Client: The target is the BglII control element from the Bacillus subtilis group, and I want to understand how a nanobody might grip a patch of its helices and loops.

Target: MDIRERFGKTVSSIRRKQNLSQEKLAEISKLDRTYIGGVERGERNLSLLNIERLSNALQMEISEVFRLMEGDTHNED

Starting nanobody: QVQLQESGGGLVQPGGSLRLSCAASGTLVSKRLMGWYRQAPGKERELVASINSRGFTIYAESVEGRFTISRDNVKNTLYLQMNSLKPEDTAMYYCRDGRDNSWGQGTQVTVSS

Backbone model:
């Protein structure tokens, strides 16, 4: 799975666990709702700044987001 | 172990102000996601404000512009400054350490004329 797709799935999973809509995540992060949708579908190659905006809006460390991404689909243990 | 102790609640008139404090031990408030939640009778507990390790804050729409979350790293204490209080702000207020999912015992805020 492409890194954009893995990251997008991770963002979507975190957002859903927090009971946030894509619209609400867009509002908090100051990004467009269409952009959030594209991120979650793996259609966007995000800038470092937008990764930080999303991590802040989800109230997670950037490293924690990537740790979840790396462990989510490939960790059997 | 993480222990959180809220204080500063009380009875206040509409338009008044209160400052809530959350004294923490077993954790550093400066290095964690910290938050204030509230629960009114018969309602679900809701997020009021949170602050992450980078200092990014999130507020519930109902309190934005009136409440301010902050912290004092020397005293290892989280604060919630509540201005322009309304009757609908009446609730038990809880401090939370999001990493360990630890909660305090709560402090009551009552806003009535």
């Amino acid at each position: 799975m492409d890194i954009r797709e893995r990251f997008g799935k991770t963002v979507s999973s975190i957002r859903r666990k927090q009971n946030l809509s894509q619209e609400k995540l867009a509002e908090i992060s100051k990004l467009d709702r269409t952009y959030i949708g594209g991120v979650e579908r793996g259609e966007r190659n995000l800038s470092l700044l937008n990764i930080e905006r999303l991590s802040n809006a989800l109230q997670m460390e950037i490293s924690e987001v990537f740790r979840l991404m790396e462990g989510d689909t490939h960790n059997e243990d | 172990q993480v222990q959180l102790q809220e204080s500063g609640g009380g009875l206040v008139q509409p338009g008044g102000s209160l400052r809530l404090s959350c004294a923490a031990s077993g954790t550093l408030v400066s290095k964690r996601l910290m938050g204030w939640y509230r629960q009114a009778p018969g309602k679900e507990r809701e997020l009021v404000a949170s602050i992450n390790s980078r200092g990014f804050t999130i507020y519930a729409e109902s309190v934005e512009g009136r409440f301010t979350i902050s912290r004092d790293n020397v005293k290892n204490t989280l604060y919630l400054q509540m201005n322009s209080l309304k009757p609908e702000d009446t609730a038990m207020y809880y401090c939370r350490d999001g990493r360990d999912n630890s909660w305090g015992q709560g402090t009551q805020v009552t806003v009535s004329s």

Consultant: Every structure and outcome here is computed, with binding judged from modelled complexes rather than measured. The nanobody initially meets target I28, S55, N56 and Q59 to E61, mostly through CDR2. Numbering is sequential along each chain, with no antibody scheme. Each step edits the working design, the best nanobody so far.

Client: Take L33->N, N52->L and R54->Y. L33 rests on target Q59, N52 hydrogen-bonds to target N56 and Q59, and R54 bonds to target S55, N56 and M60 and salt-bridges target E61. Would you call the result stronger or weaker?

Consultant: Weaker, by prediction. No reliable pose emerges. Losing so many polar links may be responsible, but the edits can't be separated.

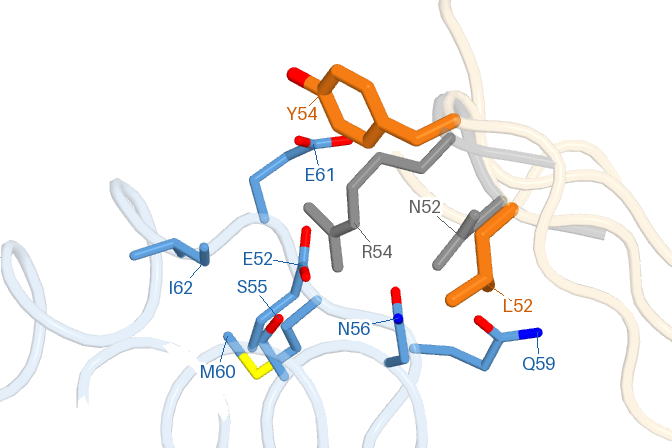
R54->Y and N52->L on the earlier pose near target N56, Q59 and E61, with old side chains gray, new ones orange and target residues blue. Here and below, any dashes link polar atoms that lie close in one sampled model; a bond that most other predictions lack is treated as absent in the text.

Client: S50 hydrogen-bonds to target Q59, I51 grazes it, and F56 bonds to it through the backbone while lying against target I28 and N56. Is the S50->Q, I51->L, F56->I variant stronger or weaker than the working design?

Consultant: Weaker in the model, with no trustworthy placement. The longer side chain at 50 may crowd target Q59.

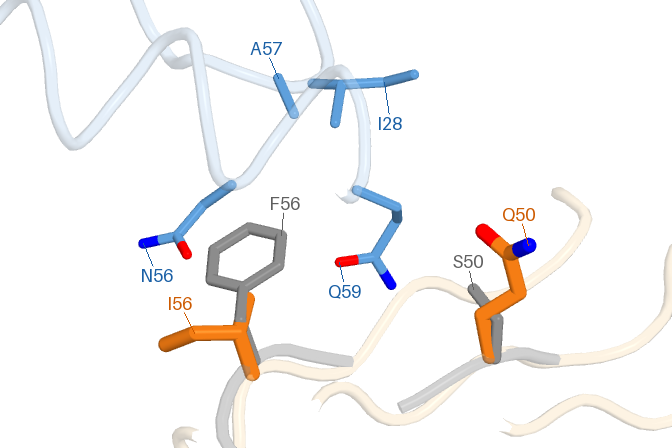
F56->I and S50->Q on the earlier pose, near target I28, N56 and Q59.

Client: Are S50->V and N52->D, replacing two hydrogen-bond partners of target Q59, predicted to strengthen or weaken binding?

Consultant: Predicted to weaken it, leaving the pose uncertain. Neither new side chain can donate a hydrogen bond, which may matter beside the target's amides.

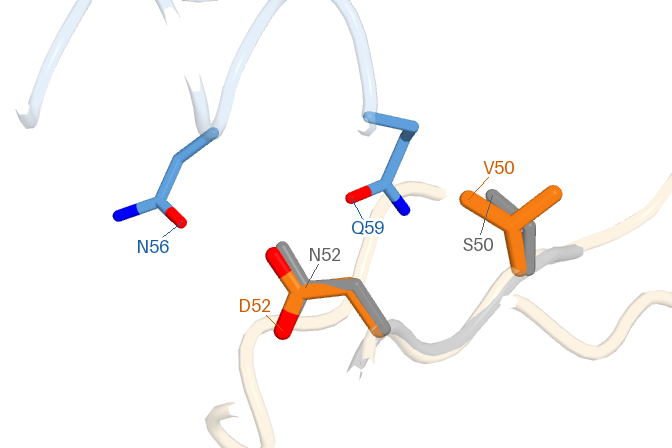
N52->D and S50->V on the earlier pose, near target N56 and Q59.

Client: I'm worried L33->V, G98->S and R99->N might wreck binding. L33 leans on target Q59, while the two CDR3 residues have no steady contact. Should I be?

Consultant: No, predicted binding improves, and this becomes the working design. V33 still meets target Q59, N99 brushes target E61, and S98 makes no lasting contact. S50 now nestles against target Q59 and N52's bond to it becomes a backbone one, while R54 loses its bond to target M60. No single edit can be credited.

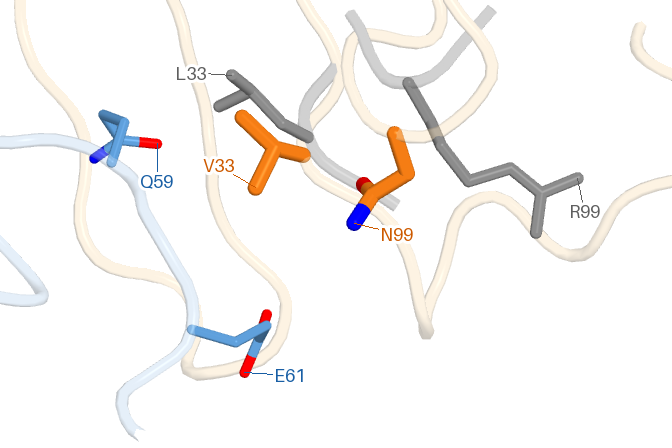
L33->V and R99->N, with target Q59 and E61.

Client: If I51->F and F56->W were made, one barely reaching target Q59 and the other covering target I28 and N56, would the result be stronger or weaker?

Consultant: Much weaker, as computed, and without a dependable pose. Both edits add bulk that CDR2 may have no room for.

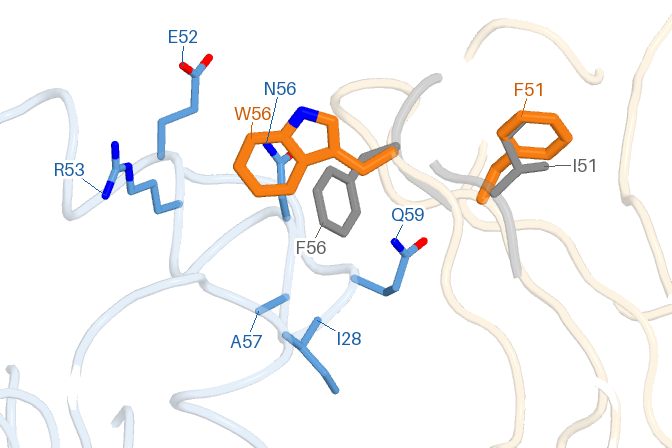
F56->W and I51->F on the earlier pose, near target I28, N56 and Q59.

Client: N52 bonds to target N56 and Q59, and I58 sits against target Q59. Is the N52->H, I58->S variant stronger or weaker?

Consultant: The prediction is far weaker, with no convincing complex. Histidine may not reproduce asparagine's bonding geometry, and serine offers little surface for packing.

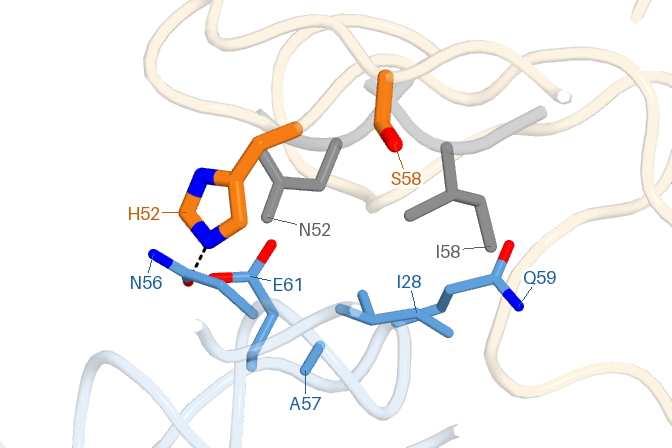
N52->H and I58->S, near target N56 and Q59.

Client: V33 contacts only target Q59. Is V33->I predicted to strengthen or weaken binding?

Consultant: Predicted to strengthen it, so I33 joins the working design. It spans target Q59, M60 and E61, and N99 gains a hydrogen bond to target E61, though N52 stops packing against target Q59. The extra carbon probably fills space that valine leaves open.

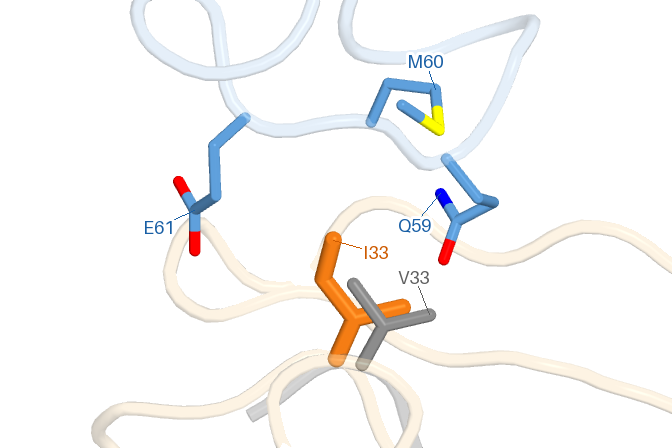
V33->I, with target Q59, M60 and E61.

Client: Should I worry about S50->G, R54->N and F56->L? S50 bonds to target Q59, R54 now salt-bridges target E52 and bonds to target S55 and N56, and F56 covers target I28 and N56.

Consultant: Yes, binding is predicted to worsen. The pose shifts: G50 skims target Q59, L56 meets target E52, and N54 hardly reaches it. Binder L47 settles onto target I28 and Q59, and I58 moves from target Q59 to N56. The lost salt bridge is a plausible cost.

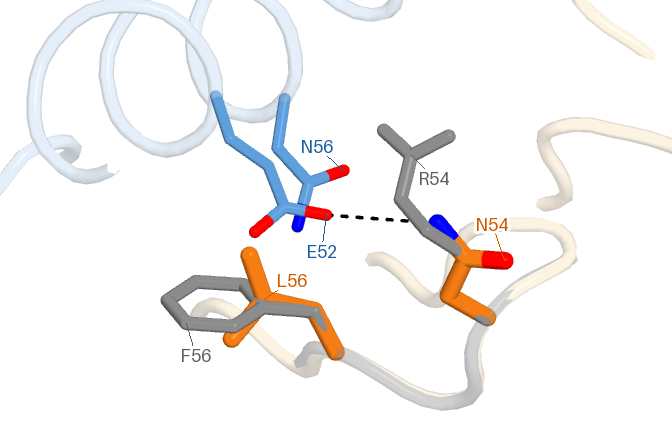
F56->L and R54->N near target E52 and N56, with the old binder laid onto the new pose.

Client: If F56->Y and N99->D were made, changing the ring on target I28 and N56 and the bond to target E61, would you expect stronger or weaker binding?

Consultant: I'd expect much weaker, and the model finds no reliable pose. Aspartate could repel target E61, though the added hydroxyl at 56 may also contribute.

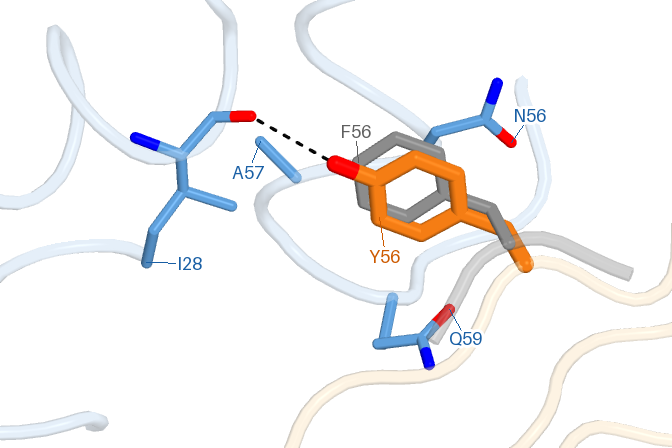
F56->Y, near target I28, N56 and Q59.

Client: S50 bonds to and presses on target Q59, which I51 only brushes. Is the S50->H, I51->T variant stronger or weaker?

Consultant: Weaker, the model says. The nanobody docks differently, with H50 bonding to and lying against target E64 and T51 making no steady contact. Histidine may be too large for the original arrangement.

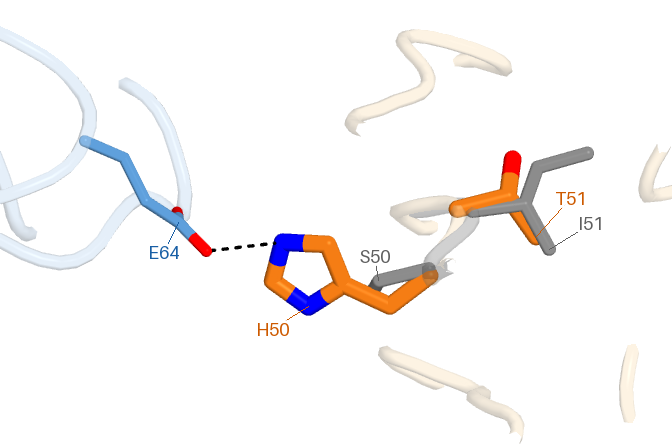
S50->H and I51->T near target E64, with the old binder laid onto the new pose.

Client: Is F56->E alone, removing the ring from target I28 and N56, predicted to strengthen or weaken binding?

Consultant: Predicted to weaken it sharply, with no credible pose. The new negative charge would lie near target E52, so repulsion is a likely cause.

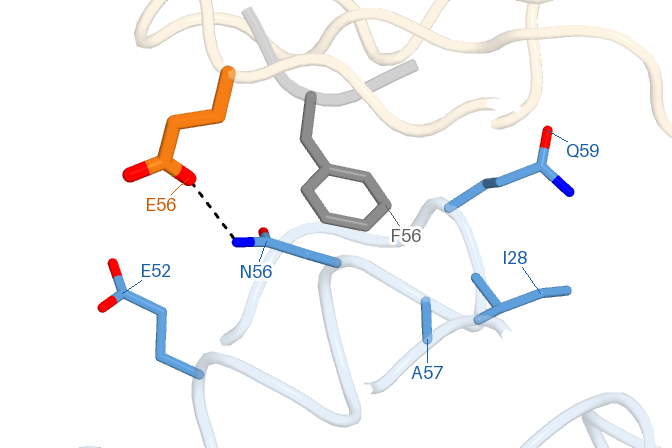
F56->E, near target I28, E52 and N56.

Client: I58 rests against target Q59. Should I fear I58->L?

Consultant: Yes, predicted binding drops. L58 keeps target Q59 and even adds target I28, so the contacts don't explain it. Isoleucine's branching near the backbone may simply fit better.

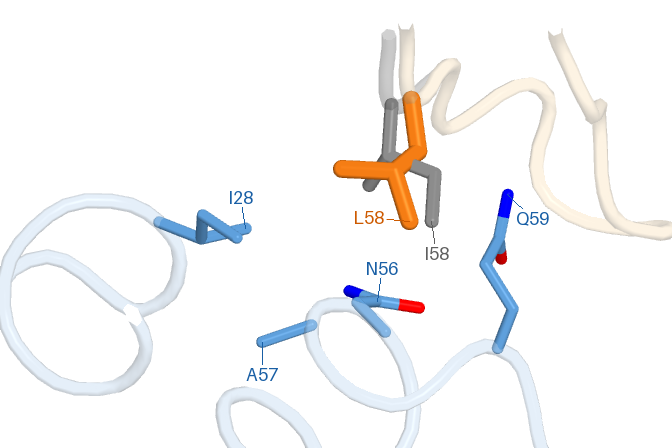
I58->L, with target I28, N56, A57 and Q59.

Client: Suppose S50->G and F56->Q were made, giving up the hydroxyl at target Q59 and the ring on target I28 and N56. Stronger or weaker?

Consultant: Stronger, by prediction, and both edits enter the working design. The pose shifts, G50 scarcely touches target Q59, and Q56 hydrogen-bonds to target E52 and N56. Binder L47 gains target I28 and Q59, and I58 gains target I28. R54 loses its packing on target E52 and its bonds to target S55 and N56.

Glycine probably makes room for the shift, while a neutral amide can donate a bond to target E52 where glutamate cannot. The earlier G50 variant, with N54 and L56, fares worse, so glycine is no guarantee.

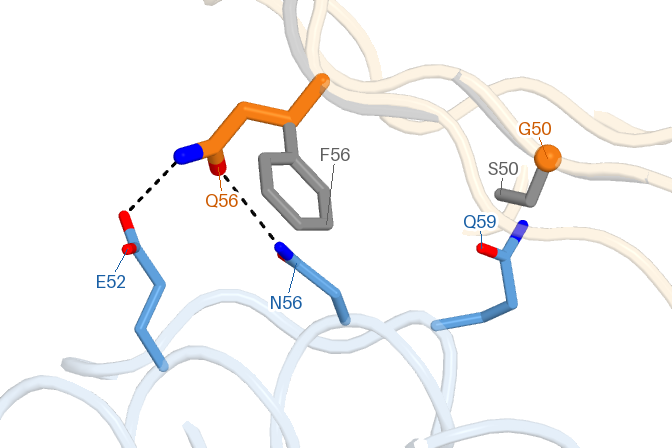
F56->Q and S50->G near target E52, N56 and Q59, with the old binder laid onto the new pose.

Client: Binder Y59 just grazes target I28. Is the Y59->F variant stronger or weaker?

Consultant: Neither; it's modelled about on par, and tyrosine stays. F59 makes the same faint contact, so the hydroxyl seems unimportant.

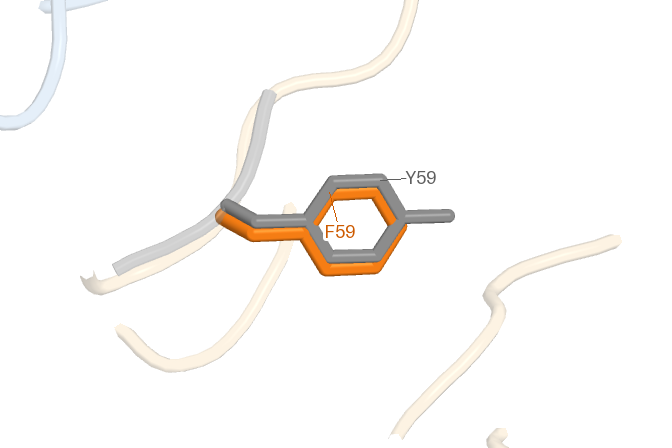
Y59->F, with no target residue close enough to draw.

Client: I33 spans target Q59 to E61, I58 contacts target I28, N56, A57 and Q59, and S98 skims target Q59. Are I33->L, I58->P and S98->T predicted to strengthen or weaken binding?

Consultant: Predicted to weaken it greatly, with no dependable pose. Two well-packed isoleucines go at once, and proline may distort the strand.

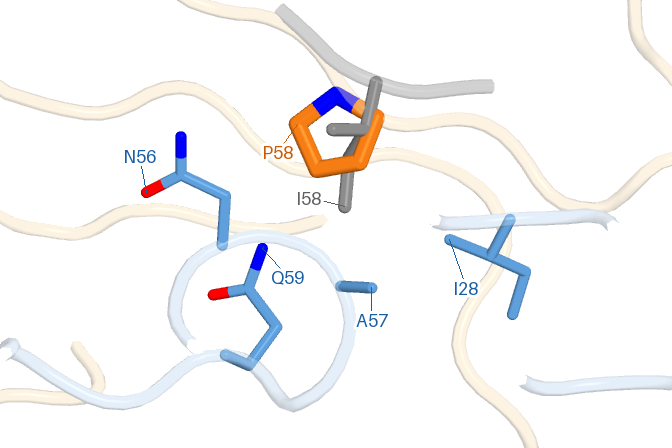
I58->P, near target I28, N56, A57 and Q59.

Client: Binder L28 has no steady target contact. Should I worry about L28->I?

Consultant: No, predicted binding stays about the same, and leucine remains. The isoleucine makes no lasting contact either.

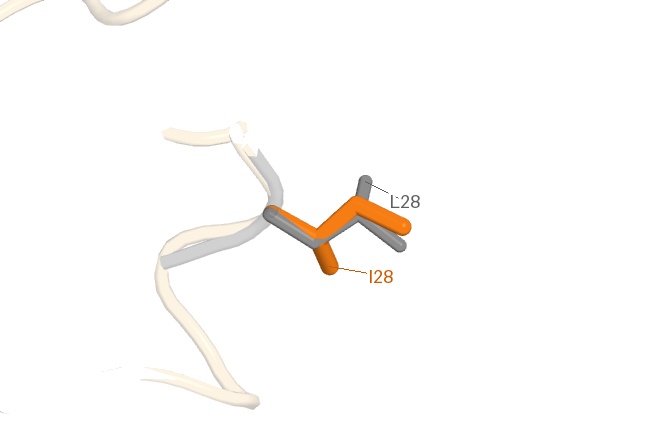
L28->I, with no target residue close enough to draw.

Client: Which design comes out best?

Consultant: The one carrying L33->I, S50->G, F56->Q, G98->S and R99->N. Its interface is confidently modelled, and it is predicted to bind far better than the start.

Final nanobody: QVQLQESGGGLVQPGGSLRLSCAASGTLVSKRIMGWYRQAPGKERELVAGINSRGQTIYAESVEGRFTISRDNVKNTLYLQMNSLKPEDTAMYYCRDSNDNSWGQGTQVTVSS

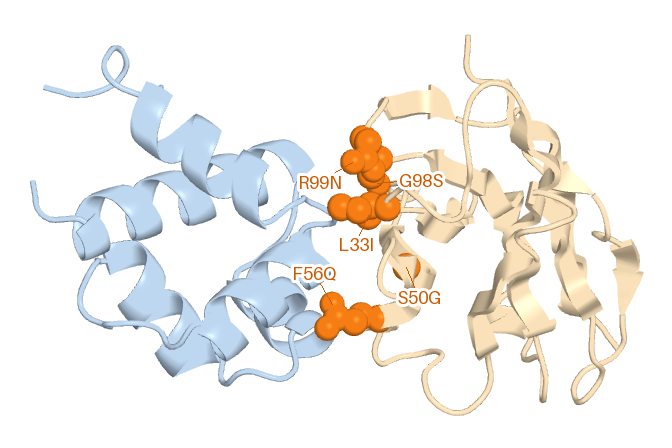
The final complex, target pale blue and binder pale orange, with side chains that differ from the start as orange spheres.

Client: So what does this target want?

Consultant: The predictions favor nonpolar packing around target Q59 and I28, supplied by binder I33, L47 and I58, with the backbone of binder M34 bonding to target Q59. They favor hydrogen-bond donors at the polar residues: binder N52 for target N56, Q56 for target E52 and N56, and N99 for target E61. Binder R54 salt-bridges target E52, and binder E64 pairs with target K30. Binder E61 sits near the like-charged target E27, a possible strain that is untested.

They argue for keeping position 50 small and avoiding acid at 56 and leucine at 58. Less certainly, since those edits come in groups, they also disfavor acid at 52 or 99, larger rings in CDR2 and losing R54.